# Single and Paired Replacements in a Minibinder Against a YCII-Related Protein

The target is a YCII-related domain-containing protein from the Asgard group.

Target sequence: METQSFVIMLRPANDYGTEGTEEKVSEHFKYLQSLLKDGTLTMAGRFSEVLIGLTMIEAKSREAALEIMRNDPAVKSGIFHAELYPWRIALKAE

Starting minibinder sequence: MKEFLKLSREEQKEEVRRLVEEGDSDAYKMMFQVHAYVMKNPVPEEFREFVKANLLKAAKKVGREPEMNFVL

The predicted pose of the binder on its target:
């Protein structure tokens, strides 16, 4: 099965930090854990000095990657803005 | 949170310490809001780091420390 690599960039929306945000972040964490378990997510993290997250995934198509992005509870709830970028991995440590 | 923002910086530090000492779910929720504020607004770096450290403590007391890998 051939897949493509994508990066999802997550940034806090205006509502990030209002009451209930902590629960949506918890749901987001669990969603990413499920993607890690099934092999879709290869790496996820946050920039140390800014509240911007990167989620690296493998998907069969751009449409599939967009569906994964839009199903994220943090995106659905509106606490994160998300952008999807296909990317080419040139170098990776073993 | 509106009342927190009216406090002086020293009073804010005392309130943060009180929240961590309470260590319940409501305290964690408040600490999360305080952290969101300091990440979105210009504050002294020393105060931002103080808040980050104490959010981690509050998260630990309510069993949410692993989630902090996405926040802190």
């Amino acid at each position: 099965m051939e897949t493509q690599s994508f990066v999802i960039m997550l940034r806090p929306a205006n509502d990030y930090g209002t009451e209930g945000t902590e629960e949506k972040v918890s749901e987001h964490f669990k969603y990413l854990q499920s993607l890690l378990k099934d092999g879709t997510l290869t790496m996820a993290g946050r920039f140390s000095e800014v509240l911007i997250g990167l989620t690296m995934i493998e998907a069969k198509s751009r449409e599939a990657a967009l569906e994964i992005m839009r199903n994220d509870p943090a995106v659905k709830s509106g606490i994160f803005h998300a952008e999807l970028y296909p990317w080419r991995i040139a170098l990776k440590a073993e | 949170m509106k009342e927190f923002l009216k406090l002086s910086r020293e009073e804010q530090k005392e309130e943060v310490r009180r929240l961590v000492e309470e260590g319940d779910s409501d305290a964690y929720k408040m600490m999360f809001q305080v952290h969101a504020y300091v990440m979105k607004n210009p504050v002294p770096e020393e105060f931002r780091e103080f808040v980050k450290a104490n959010l981690l403590k509050a998260a630990k007391k309510v069993g949410r420390e692993p989630e902090m890998n996405f926040v802190l």

All structures and outcomes are computed rather than measured, so each change in binding reflects how a model judges that variant's predicted interface.

## 1. Position 66

If we introduce P to E at position 66, in the binder's fifth helix, the prediction is tighter binding. Both the proline and the glutamate lie against target F29, so the contacts do not explain the gain. Proline lacks the backbone NH needed for helical hydrogen bonding, and a polar residue that restores it may suit this helix better. The replacement is carried forward.

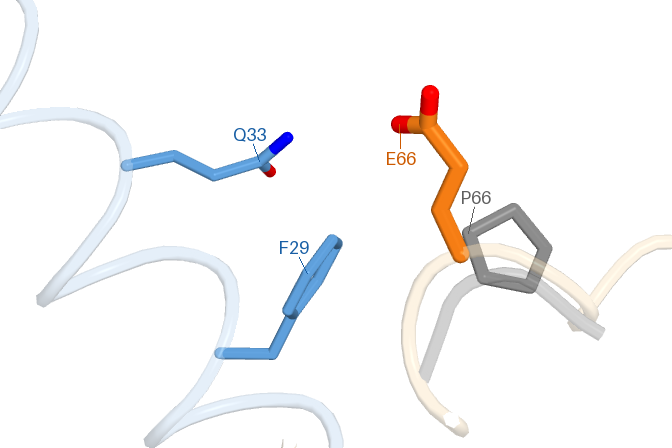
P to E at position 66, with the old side chain in gray, the new one in orange, and target F29 and Q33 in blue. Here and below, any dashes link polar atoms that lie close in one sampled model; the text follows the consensus of the predictions, so the two can differ.

## 2. Position 39

M to Q at position 39, in the third helix, is flagged for a predicted loss of affinity against the best design so far. The methionine rests on target E49, V50 and L51, whereas the glutamine only grazes L51, and binder F32 also loses touch with target G17. The two side chains are similar in length, which suggests that a polar amide is a poorer partner for the valine and leucine of this target loop. M39 stays.

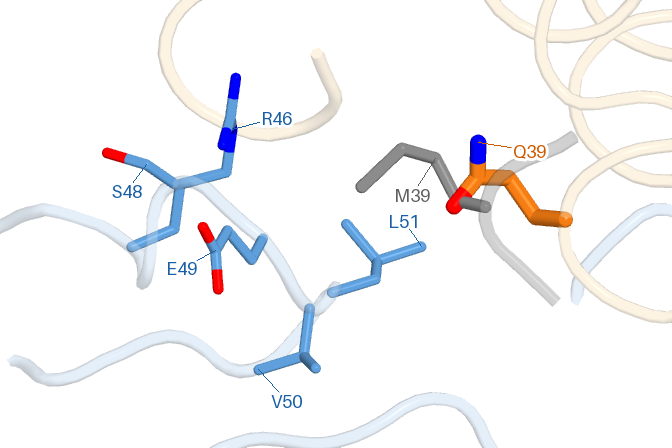
M to Q at position 39, shown with target R46, S48, E49, V50 and L51.

## 3. Position 71

Carrying V to E at position 71, at the end of the fifth helix, the design is expected to bind more weakly than the best so far. The valine's backbone hydrogen-bonds to target R46. The glutamate instead lies along that arginine and forms a salt bridge with it, while the backbone bond from binder L72 to R46 disappears. The new charge pair may not repay the cost of stripping water from a carboxylate, and V71 is retained.

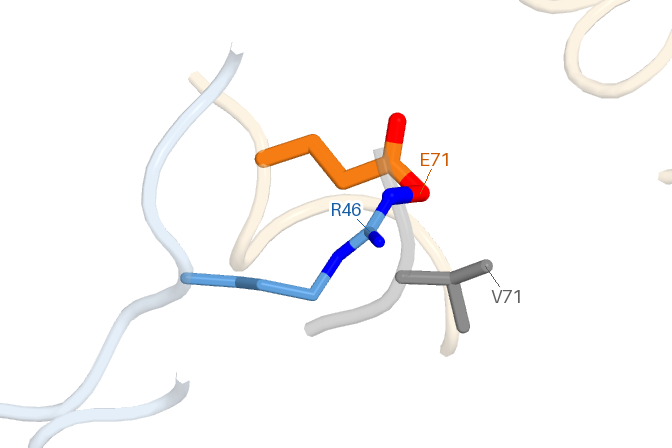
V to E at position 71 beside target R46, with the old binder laid onto the new pose.

## 4. Position 13

For binding to the target, K to I at position 13 is predicted to be neutral. The site is in the binder's second helix, where neither side chain makes lasting contact with the target. That probably explains why trading a charge for a branched hydrocarbon matters so little. The replacement is not kept.

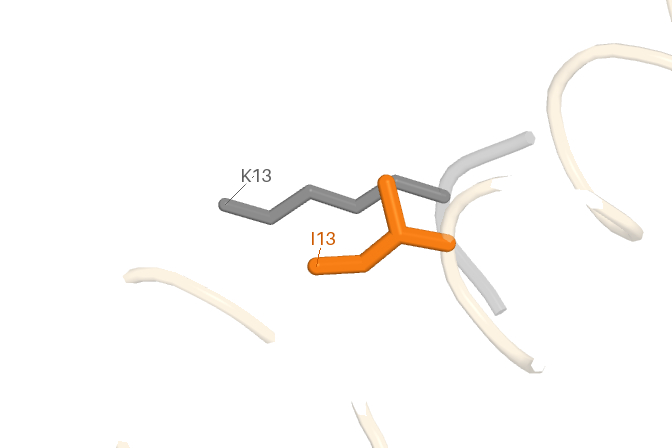
K to I at position 13, with no target residue close enough to be drawn.

## 5. Position 39

With M to L at position 39, predicted affinity is maintained. Leucine keeps the contact with target L51 but gives up E49 and V50. Binder F32 also parts from target G17, and binder V71 loses its backbone bond to target R46, with no evident net cost. Set beside round 2, this suggests that a nonpolar side chain against L51 matters more than reach across the whole loop. The best design so far keeps its methionine.

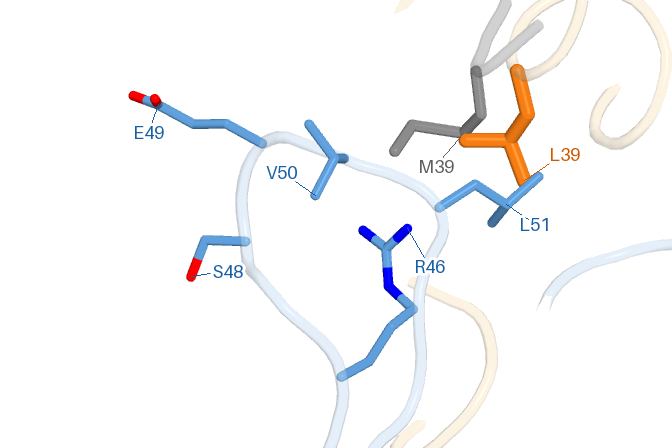
M to L at position 39, shown with target R46 and the stretch from S48 to L51.

## 6. Positions 33 and 72

The form with Q to Y at position 33 and L to E at position 72 is modelled to grip the target less tightly. In the third helix, binder Q33 touches target T18, while the tyrosine meets target G17 and E22 and hydrogen-bonds to the backbone of T21 and E22. At the binder's tail, E72 keeps the backbone bond to target R46.

Elsewhere, binder F32 loses target Y16 and G17, binder R64 moves its salt bridge from target E23 to E22, and binder E67 comes near the like charge of E22. The bulky ring may unsettle its neighbours, but the effects of the two replacements cannot be separated. Both are dropped.

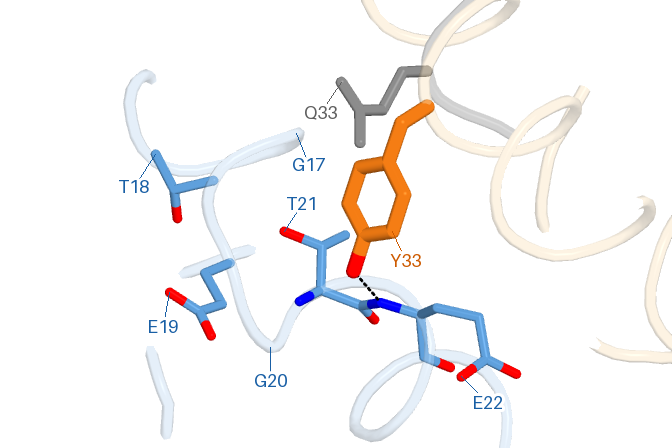
Q to Y at position 33, shown with target residues G17 through E22.

## 7. Position 29

If we introduce K to H at position 29, in the third helix, looser binding is expected. The lysine lies against target E22, and the histidine keeps that contact and adds a hydrogen bond. Binder R64 gains a salt bridge to E22, while binder F32 loses target G17. Histidine is mostly uncharged at neutral pH, so the added bonds may not make up for a lost positive charge beside an acidic patch. K29 stays.

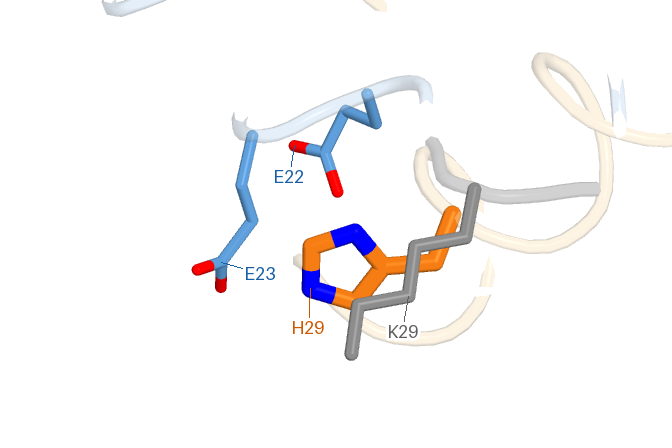
K to H at position 29, shown with target E22 and E23.

## 8. Positions 70 and 71

F to Y at position 70 together with V to R at position 71 is flagged for a computed loss of affinity. Binder F70 contacts target F29 and L32, and the tyrosine extends this to H28, A44 and G45, with a hydrogen bond to H28. Binder R71 keeps the backbone bond to target R46 and lays its side chain against target V25 and F80. A positive charge among nonpolar residues and near another arginine could be costly, although this round does not isolate either replacement. The pair is set aside.

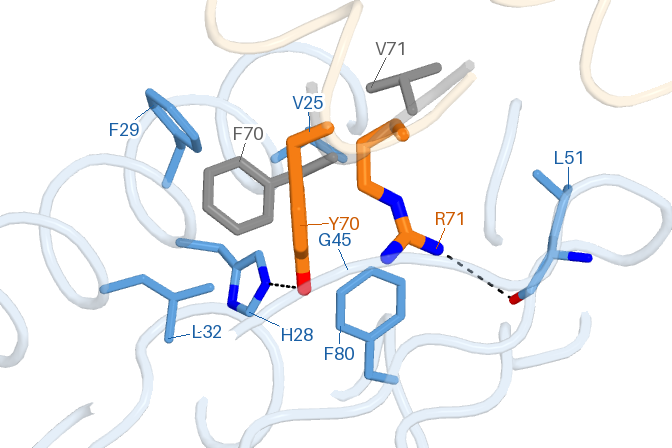
F to Y at position 70 and V to R at position 71, shown with target V25, H28, F29, L32, G45, L51 and F80.

## 9. Positions 28 and 52

Carrying Y to S at position 28 and K to R at position 52, the design is predicted to be a far weaker binder than the best so far. Beforehand, Y28 in the third helix leans on target E22, and K52 in the fourth only brushes target S48. The variant cannot be placed reliably on the target, so its contacts are unknown. Losing the large aromatic side chain is a plausible but unproven cause. Neither replacement is kept.

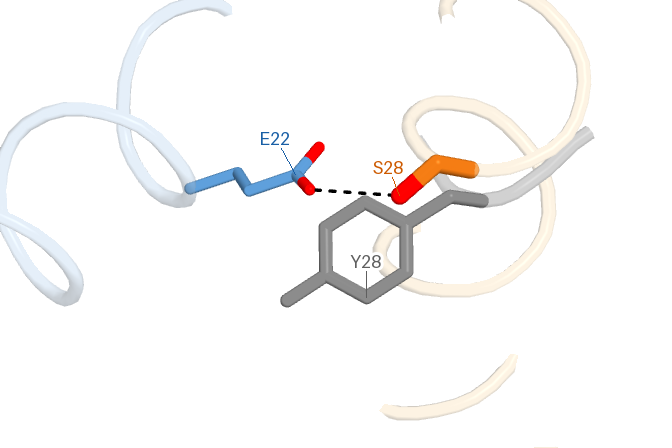
Y to S at position 28, shown with target E22.

## 10. Positions 28 and 40

For predicted binding, Y to Q at position 28 combined with K to S at position 40 is strongly detrimental. The pair removes the ring that meets target E22 and the lysine that hydrogen-bonds to the backbone of target N14 and Y16, a reach serine is unlikely to match. Again, no trustworthy bound arrangement emerges. Rounds 9 and 10 both point to binder Y28, but neither changes it alone. Y28 and K40 remain.

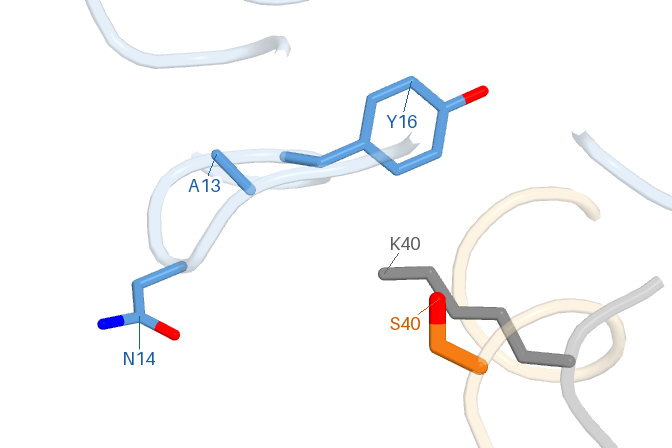
K to S at position 40, shown with target A13, N14 and Y16.

## 11. Position 55

With L to F at position 55, in the fourth helix, computed affinity improves. Neither residue holds a steady contact with the target. What changes is the binder's tail, where L72 gives up its backbone bond to target R46, makes one to target Y16, and settles against target R11 and F80. The larger ring may act indirectly, by altering how the binder's helices fit together. F55 joins E66 in the best design so far.

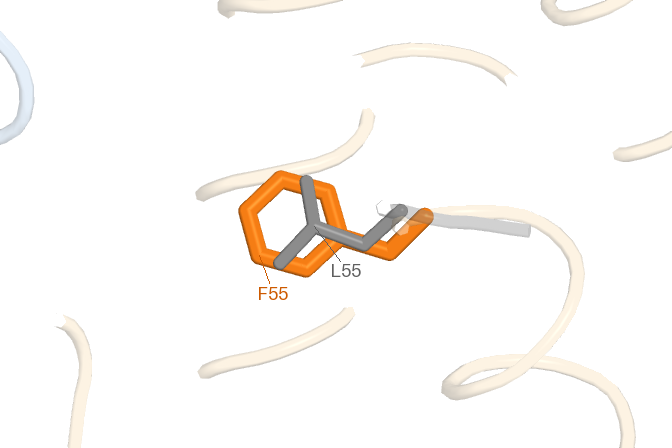
L to F at position 55, with no target residue near enough to appear.

## 12. Position 39

The form with M to Q at position 39, now built on the design containing F55, is predicted to grip the target less tightly. Here both methionine and glutamine touch target L51, so the contacts alone do not account for the loss. The agreement with round 2 supports the inference that L51 prefers a nonpolar neighbour. M39 again stays.

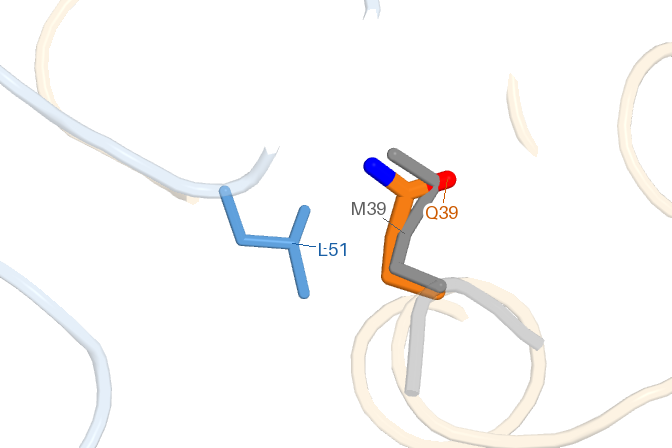
M to Q at position 39, shown with target L51.

## 13. Position 69

If we introduce N to Y at position 69, in the fifth helix, the modelled binding is looser. Both side chains make only glancing contact with target R46. Binder L72 regains its backbone bond to R46 but loses target R11 and its bond to Y16, and binder K40 loses a hydrogen bond to the backbone of target A13. The cost may be indirect, though these shifts do not establish its cause. N69 is retained.

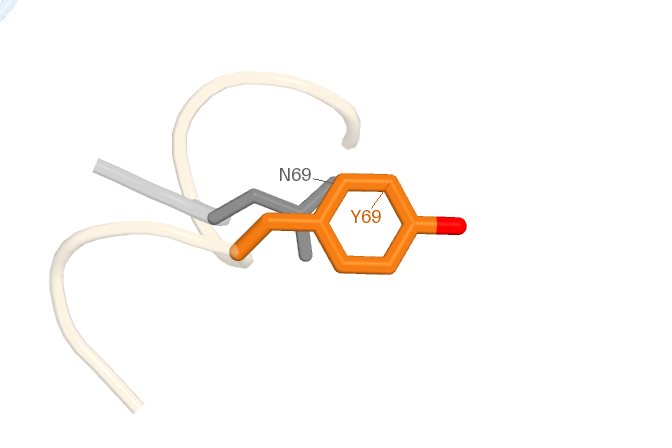
N to Y at position 69, with no target residue close enough to be drawn.

## 14. Positions 36 and 66

A to V at position 36 together with E to I at position 66 is flagged for a large predicted loss of affinity. In the third helix, A36 fits against target Y16 and G17, but the valine reaches only G17. Binder I66 touches target F29, as the glutamate does.

Binder F32 loses target Y16 and G17, and binder Q33 loses target T18. New bonds from binder R64 to target E22 and S26, and a contact from binder F70 to target A44, do not compensate. The branched valine may wedge the helix away from the target loop, although losing the charge at position 66 could also contribute. Both replacements are discarded.

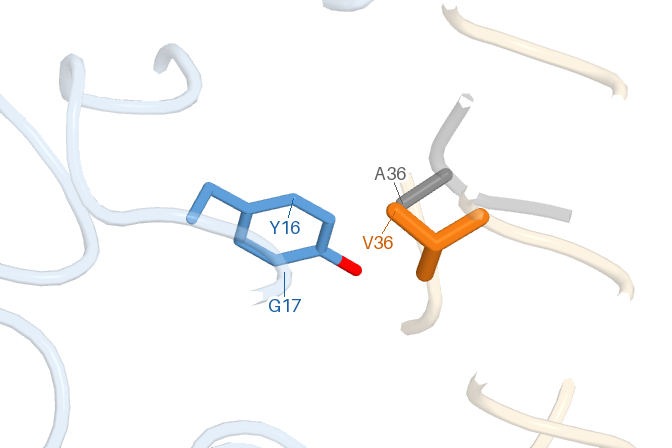
A to V at position 36, shown with target Y16 and G17.

## 15. Position 14

Carrying E to A at position 14, the design is expected to bind about as well as the best so far. Like its neighbour at position 13, this second-helix site has no persistent contact with the target before or after the replacement, so its charge appears dispensable for the interface. The design keeps E14.

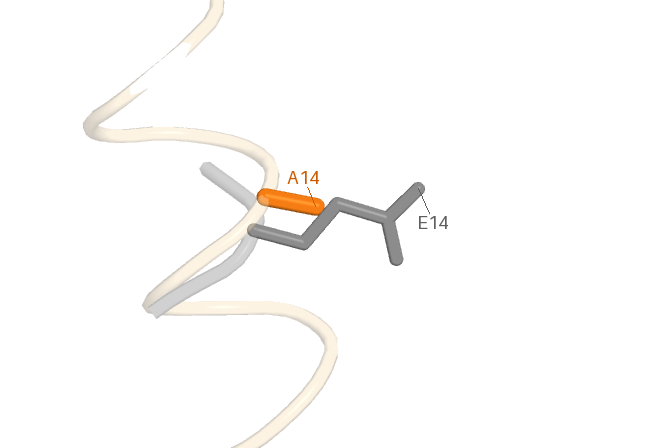
E to A at position 14, with no target residue within drawing range.

## 16. Positions 64 and 70

For modelled binding, R to S at position 64 combined with F to L at position 70 is strongly detrimental. Binder R64 only skims target E22 and S26 at this stage, and the serine has no steady partner. L70 meets the same target residues as the phenylalanine, namely H28, F29 and L32. Binder L72 gains target L51, while binder K40 loses its bond to the backbone of target A13.

These modest changes do not explain so large a drop. Leucine may fill the aromatic site less well, or the arginine's attraction to the acidic surface may be missed. Neither replacement is kept.

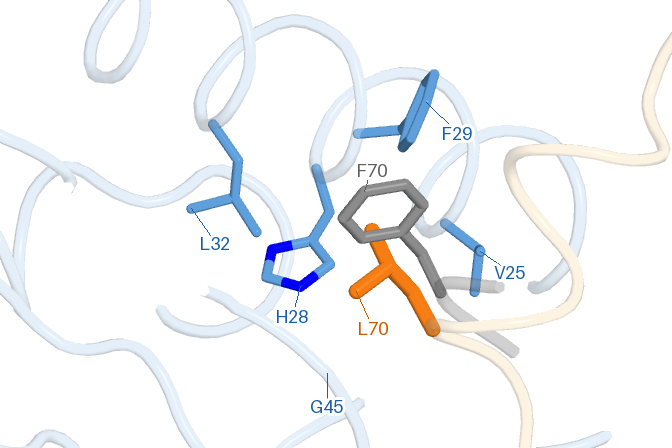
F to L at position 70, shown with target V25, H28, F29, L32 and G45.

## 17. Position 13

With K to I at position 13, this time alongside F55, expected affinity is maintained. As in round 4, neither residue engages the target, which reinforces the view that this site lies outside the interface. The best design so far is unchanged.

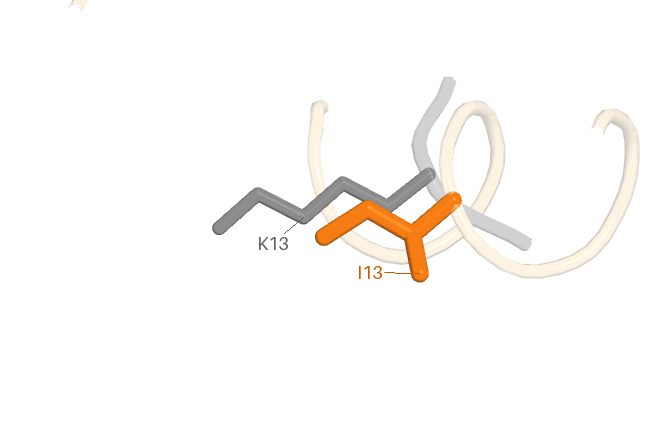
K to I at position 13, with no target residue near enough to be shown.

## 18. Positions 66 and 71

The form with E to L at position 66 and V to E at position 71 is predicted to grip the target far less tightly. Beforehand, binder E66 rests on target F29 and the backbone of binder V71 bonds to target R46. The variant's placement is too uncertain for contacts to be read. E71 is unfavorable by itself in round 3, and the larger drop here hints, as does round 14, that a bulky hydrophobic residue suits position 66 poorly. Both are dropped.

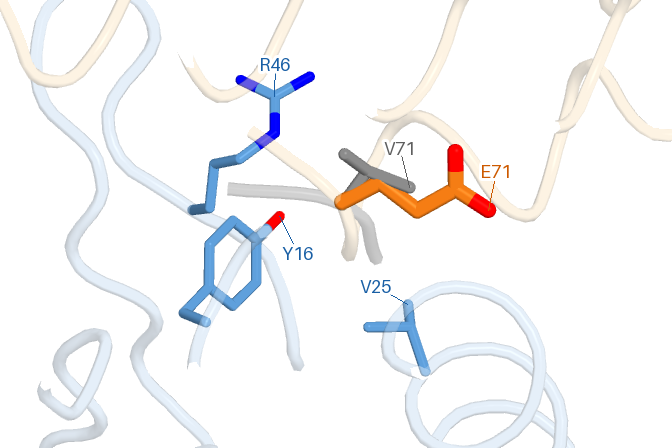
V to E at position 71, shown with target Y16, V25 and R46.

## 19. Positions 66 and 70

If we introduce E to D at position 66 and F to Y at position 70, the prediction is tighter binding. The shorter aspartate keeps the negative charge but only grazes target F29 and Q33, where the glutamate rests on F29. The tyrosine preserves the ring's contacts with target H28, F29 and L32, adds G45, and hydrogen-bonds to H28.

Elsewhere, binder M39 regains target E49, and binder L72 leaves target R11 and recovers its backbone bond to R46. Binder A36 loses target G17, and binder K40 its bond to target A13. The tyrosine's hydroxyl is an appealing explanation, and would implicate R71 in round 8, but Y70 is never tested alone. Both replacements are kept.

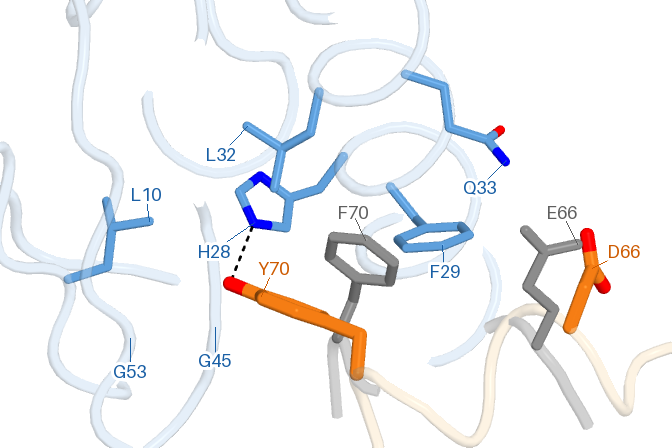
F to Y at position 70 and E to D at position 66, shown with target L10, H28, F29, L32, Q33, G45 and G53.

## The resulting design and what the target favors

The best design overall comes from round 19 and is predicted to bind far better than the start. Its net replacements are L to F at position 55, P to D at position 66 and F to Y at position 70.

Final sequence: MKEFLKLSREEQKEEVRRLVEEGDSDAYKMMFQVHAYVMKNPVPEEFREFVKANFLKAAKKVGREDEMNYVL

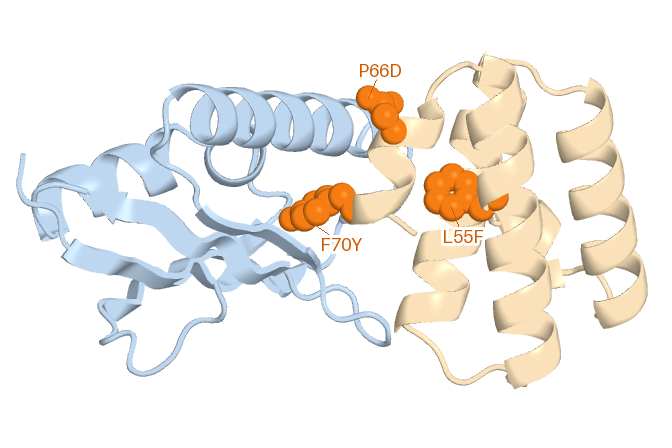
The whole final complex, with the target in pale blue, the binder in pale orange, and side chains that differ from the start as orange spheres.

The predictions favor an interface carried by the binder's third and fifth helices. On the third, they favor aromatic Y28 and positive K29 beside target E22, with the ring of binder F32 spanning target Y16, G17, T21, E22 and V25. Further along, they favor a small residue at position 36 against target Y16, nonpolar methionine or leucine at 39 against target L51, and a long hydrogen-bond donor at 40 for the backbone of target N14 and Y16.

On the fifth helix, the favored design pairs binder R64 with target E23 and binder E67 with target S26 and F29. It has an acidic residue at position 66 and an aromatic ring at 70 against target H28, F29 and L32, while nonpolar residues at 71 and 72 offer their backbones to target R46. Phenylalanine at binder position 55 appears to help indirectly. The preferences at 28, 33, 36, 40, 64, 70 and 72 rest on paired replacements, and those at 32 and 67 on contacts alone.

The predictions disfavor histidine at binder position 29, glutamine at 39, tyrosine at 69 and glutamate at 71. Less certainly, they disfavor added bulk at 33 or 36, bulky hydrophobic residues at 66, arginine at 71, and loss of the rings at 28 or 70. A new salt bridge or hydrogen bond is not enough by itself to improve predicted binding to this target.